Interviewer: The target is a DUF2293 domain-containing protein from Methylosinus, and the binder is a 94-residue minibinder.

Target: MADSTNLRSTDRSRFKIPQVLKHMRLHHPNCPSKHRGAIVARVAGRAWIEANIGKAVGITMDCYVRHTLTEYEGLLASGMNRDVARKMVKSKVDETIASWAPAPAS

Starting binder: DDDDASSPEIRQLFEDAMSFARDQYAAAGDDRRAARRAFVDAVRATDGLANAASSPADRRYIRRRGQRFEESFGSFFEEFRSMSDEQRDDLIDP

Folding the sequences together gives this model.
Amino acid sequence: MADSTNLRSTDRSRFKIPQVLKHMRLHHPNCPSKHRGAIVARVAGRAWIEANIGKAVGITMDCYVRHTLTEYEGLLASGMNRDVARKMVKSKVDETIASWAPAPAS
Amino acid sequence: DDDDASSPEIRQLFEDAMSFARDQYAAAGDDRRAARRAFVDAVRATDGLANAASSPADRRYIRRRGQRFEESFGSFFEEFRSMSDEQRDDLIDP
Repeated sequence: MADSTNLRSTDRSRFKIPQVLKHMRLHHPNCPSKHRGAIVARVAGRAWIEANIGKAVGITMDCYVRHTLTEYEGLLASGMNRDVARKMVKSKVDETIASWAPAPAS
Repeated sequence: DDDDASSPEIRQLFEDAMSFARDQYAAAGDDRRAARRAFVDAVRATDGLANAASSPADRRYIRRRGQRFEESFGSFFEEFRSMSDEQRDDLIDP
């Protein structure tokens, strides 16, 4: 049973690759293409329970940025507590994702 | 032939994701945990895209290219294949 947002490969909500790409380009246009590729793969590659595409992308981007674009993994490897490490990198994660939003005219 | 039938957008998306994993792997140097993470990221991207692909040509492209890339990681590839789903999830979001 999916009571903690446990995701199963079922007939629930799935998002097709073109859908996810369109969402990313509309809302996160400044995401570098290499990161967009990985994020799209993770969103489209799983089933989602009670999540629209915006929520699925948002959850996935947050996790992706934390693990790949911050010091989070290095902090864990040095022995830091997981909750502490998450807090230490939180602003960097948020800033990174915000930088991908549409920018005003140059 | 199969490459010609696959979508250019899907091919570019897959290649972008693998390029980043390759860069992570190279940047890891002697850091085996970072190298392992680069491998795991590549496997997840390949599997996710293959599961999500709607055309047979796209799926075959992703699986063929992904398999060759994953095999290039050698012992990481063998180690990962022996892991349970829980072990894999712990590596990604511990």

What is the site like?

Designer: It is mostly helical, mixing hydrophobic target residues such as I17, L21 and A41 with polar and charged ones such as S33, R42 and H67. Every structure and binding outcome here is computed from a model of the interface, not measured. Each round makes substitutions in the template, the best binder so far.

Interviewer: How does predicted affinity change with D16H?

Designer: It falls sharply. Binder D16, in helix 1, rests against target S33, and with histidine there is no reliable pose. A small acid may suit a spot near target K34 better than a bulky ring.

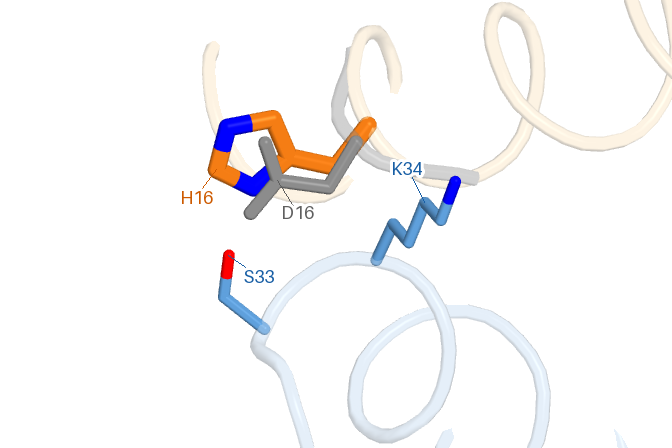
D16H near target S33 and K34, with the old side chain gray, the new one orange and target residues blue. Only one of the repeated predictions is pictured each time, with dashes for its possible hydrogen bonds; a bond that most other predictions lack is treated as absent in the text.

Interviewer: Is the I92Y variant tighter or looser than the template?

Designer: Looser, by prediction. Binder I92, in helix 5, has no consistent contact with the target, yet the tyrosine variant cannot be placed with confidence. The contacts don't explain the loss.

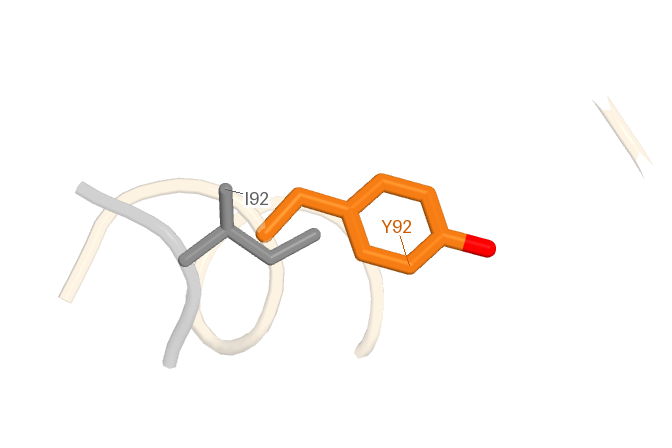
I92Y laid onto the template's pose, with no target residue close enough to draw.

Interviewer: How does I92F bind by comparison with the template?

Designer: It is predicted to bind much more weakly, again without a dependable pose. Both aromatic replacements do poorly, so perhaps a ring disturbs the binder's own packing here.

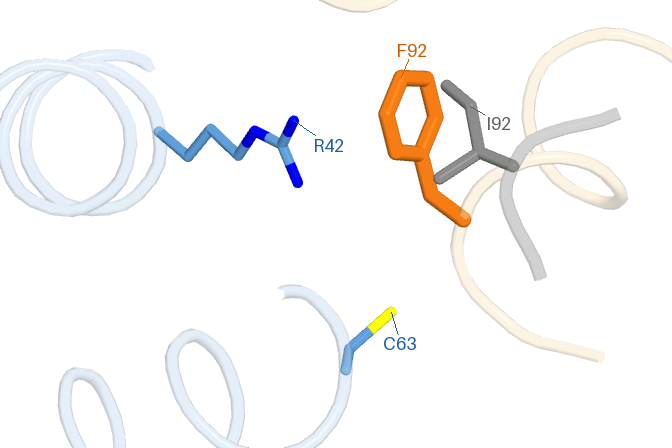
I92F with target R42 and C63.

Interviewer: What is the net effect of R37Q/A52F/D93L?

Designer: A large loss in modelled binding. In the template, R37 grazes target H67 and E73, A52 nestles against target I17 and A44, and D93 has no steady partner. The variant's placement is uncertain. Phenylalanine may crowd the alanine's space, but this round cannot separate the three substitutions.

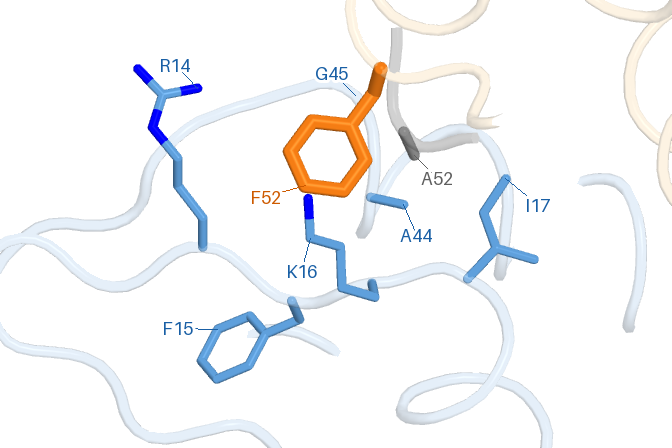
A52F with target residues including I17, A44 and G45.

Interviewer: Does A52V alone reduce binding?

Designer: Yes, predicted binding drops steeply, and no clear pose remains. Valine adds just two methyl groups, which suggests very little room against target I17 and A44. Its branching also suits a helix less well.

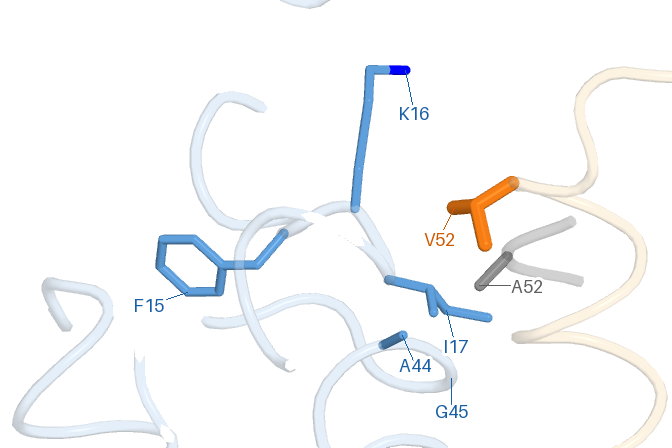
A52V with target F15, K16, I17, A44 and G45.

Interviewer: What happens to predicted affinity with A45W/A52V/I92Q?

Designer: It falls a long way. Binder A45 only brushes target A41 beforehand, and the variant has no settled pose. A52V is damaging alone, so we learn little about the other two.

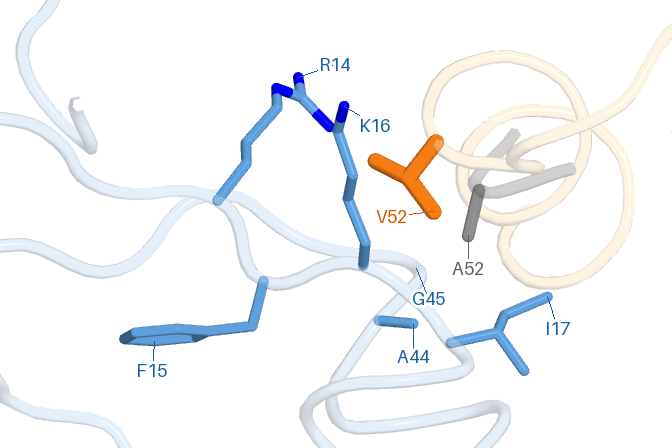
A52V in the triple variant, with target residues including I17 and A44.

Interviewer: Is R44E tighter or looser?

Designer: Much tighter in the prediction, and it becomes the template. Binder R44, in helix 2, has no stable target contact, whereas E44 lies against target R42 and forms a salt bridge with it. Reversing the charge plausibly turns repulsion into attraction.

Elsewhere, binder R33 now meets target A77, binder D41 hydrogen-bonds to target T68, and binder N51 to the backbone of target G45. The salt bridge from binder D23 to target K34 is lost.

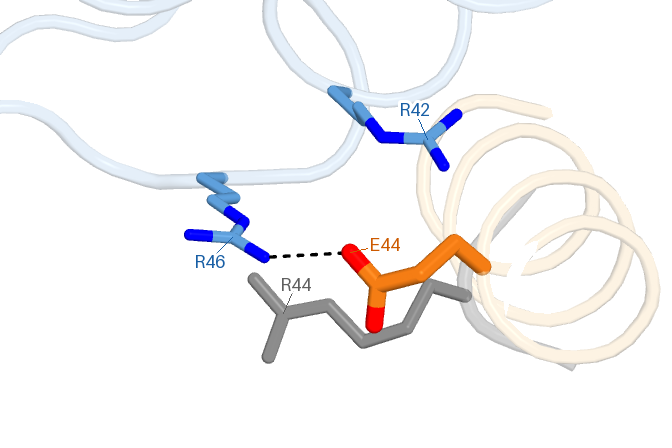
R44E with target R42 and R46.

Interviewer: How does A5L/F20D/P94Q bind compared with this template?

Designer: Far more weakly, the model suggests, with no trustworthy pose. Binder A5 has no regular partner, but F20 presses against target K34, H35, T68 and L69. The binder's terminal P94 touches target H67, E73 and L76, and its backbone hydrogen-bonds to target R82. Losing either ring could cost packing, though neither change is isolated.

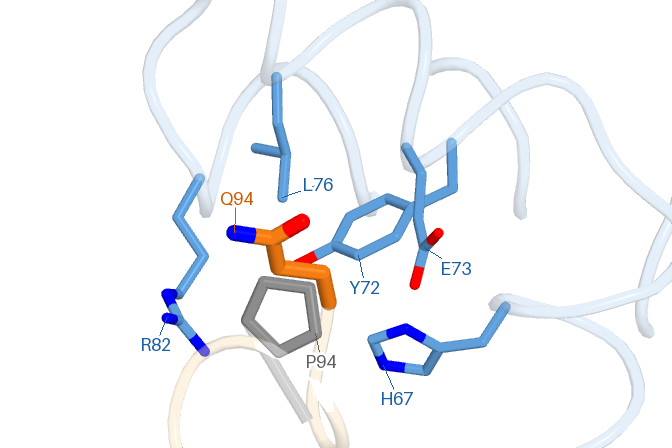
P94Q laid onto the template's pose, with target residues including H67, E73, L76 and R82.

Interviewer: What is the net effect of I10A/G48A/P94Y?

Designer: A large predicted loss, with the pose unresolved. Binder I10 leans on target I17, and binder G48 skims target A41 and G45. The variant trims a hydrophobic contact, adds a methyl near the target and replaces the terminal proline. Any of these might contribute.

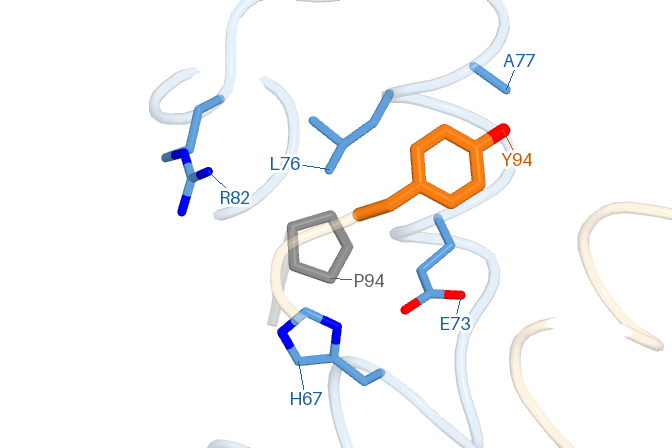
P94Y laid onto the template's pose, with target H67, E73, L76, A77 and R82.

Interviewer: Does L49A reduce binding?

Designer: Yes, computed binding is greatly reduced. Binder L49, in helix 2, covers target A41, and the alanine variant finds no convincing pose. Opposite such a small residue, the binder probably needs leucine's reach to fill the space.

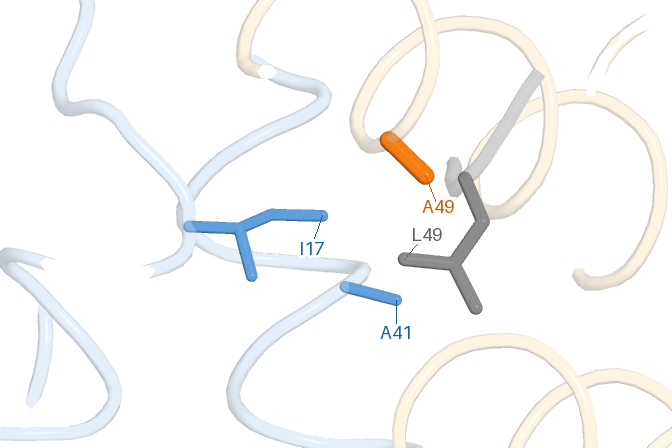
L49A with target I17 and A41.

Interviewer: How does predicted affinity respond to D93T?

Designer: It drops sharply. In this template, D93 in the binder's tail hydrogen-bonds to target H67, while the threonine variant cannot be reliably placed. A neutral hydroxyl may be a poor stand-in for the carboxylate.

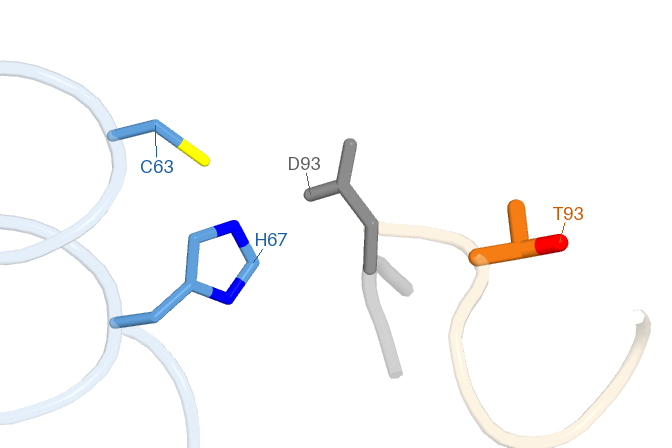
D93T with target C63 and H67.

Interviewer: Is E9D/E44A/I92A tighter or looser?

Designer: Much looser, as modelled, and its pose is uncertain. Binder E9 lies against target L21, E44 pairs with target R42, and I92 just reaches target H67. All three get shorter. Alanine cannot keep the salt bridge, a plausible cost, but its share is unknown.

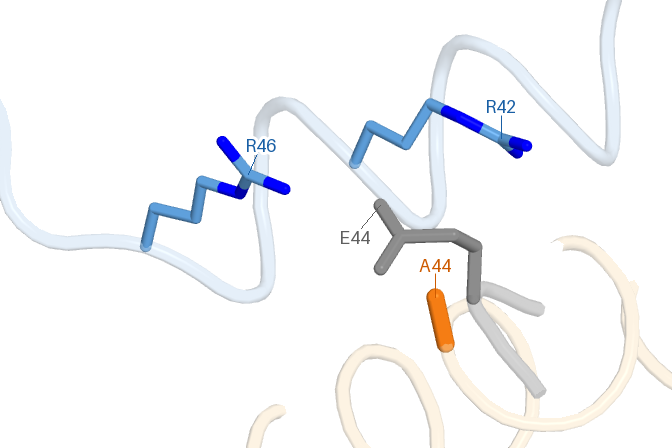
E44A laid onto the template's pose, with target R42 and R46.

Interviewer: How does the Q12E variant bind?

Designer: It is expected to bind far more weakly than the template. Binder Q12, in helix 1, makes no lasting target contact, yet the variant loses its well-defined pose. The contacts offer no explanation.

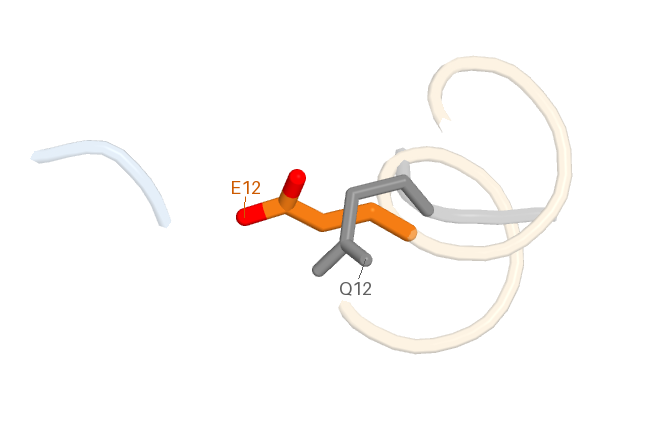
Q12E, with no target residue near enough to draw.

Interviewer: What is the net effect of E9L/D41N/S54E?

Designer: A gain in predicted binding, and all three join the template. Binder L9 keeps the contact with target L21, now pairing two hydrophobic side chains. Binder N41 trades the salt bridge with target R42 for a hydrogen bond and retains the one to target T68. In a binder loop, S54 has no steady partner, but E54 forms a salt bridge with target K16. Each change could help, so the credit goes to the set.

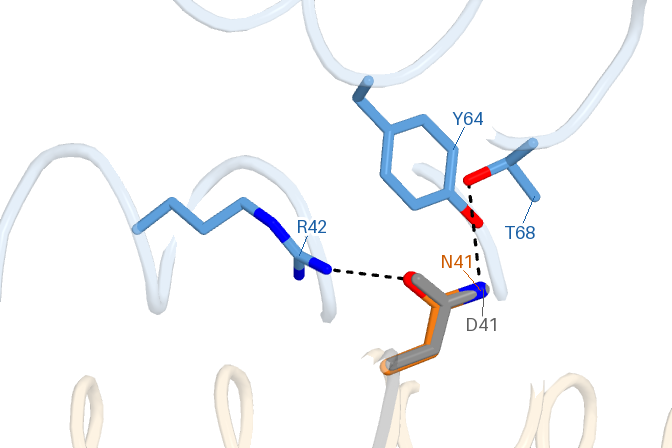
D41N with target R42, Y64 and T68.

Interviewer: Does S19Y reduce binding?

Designer: No, predicted binding roughly holds, and the template keeps S19. Neither side chain engages the target steadily from this helix 1 position, which may be why the ring is tolerated. Binder I10 gains contact with target I17, while binder R37 loses a hydrogen bond to target H67.

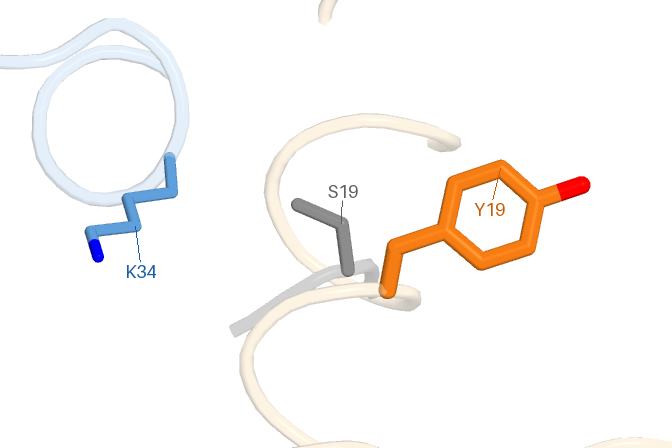
S19Y with target K34.

Interviewer: How does predicted affinity change with L9E/L49E/E54D?

Designer: It falls steeply, leaving no credible pose. Binder position 9 reverts to glutamate beside target L21, and the shorter D54 may not reach target K16. L49E puts a charge where leucine covers target A41, and burying an unpaired charge is usually costly. These effects cannot be told apart here.

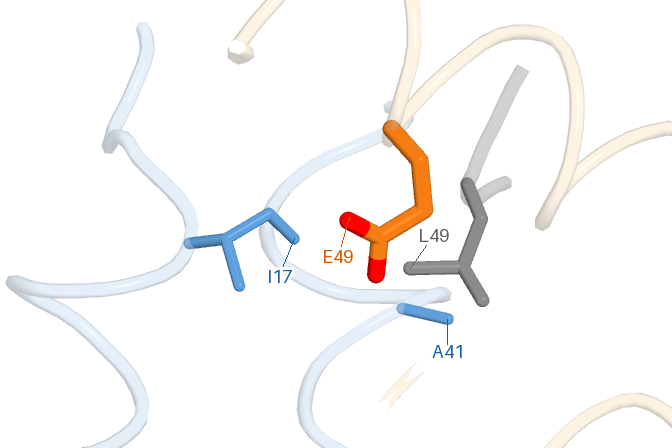
L49E with target I17 and A41.

Interviewer: Which design comes out best overall?

Designer: The one carrying E9L/D41N/R44E/S54E. It is predicted to bind far better than the start, with a confidently modelled interface.

Final binder: DDDDASSPLIRQLFEDAMSFARDQYAAAGDDRRAARRAFVNAVEATDGLANAAESPADRRYIRRRGQRFEESFGSFFEEFRSMSDEQRDDLIDP

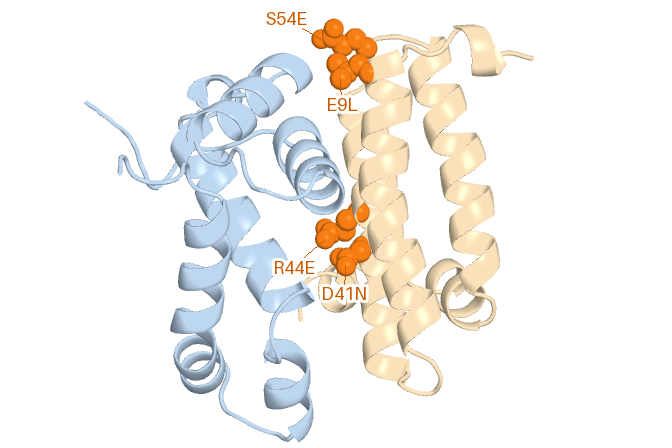
The final complex, with the target pale blue, the binder pale orange and side chains that differ from the start as orange spheres.

Interviewer: So what does this target want from a binder?

Designer: The predictions favor hydrophobic packing with well-matched polar partners around it. The clearest gain is glutamate at binder position 44, facing target R42. As a group, they also favor leucine at 9 against target L21, asparagine at 41 bonding to target R42 and T68, and glutamate at 54 by target K16.

Single substitutions support keeping the binder's long hydrophobic L49, tiny A52, and acidic D16 and D93. Binder F20 and P94 make broad contacts too, though they change only alongside other residues.

The predictions disfavor arginine at binder position 44, extra bulk at 52, trimming 49 to alanine and aromatic rings at 92. They also disfavor glutamate at 12, so added negative charge seems useful where it meets a basic partner on the target.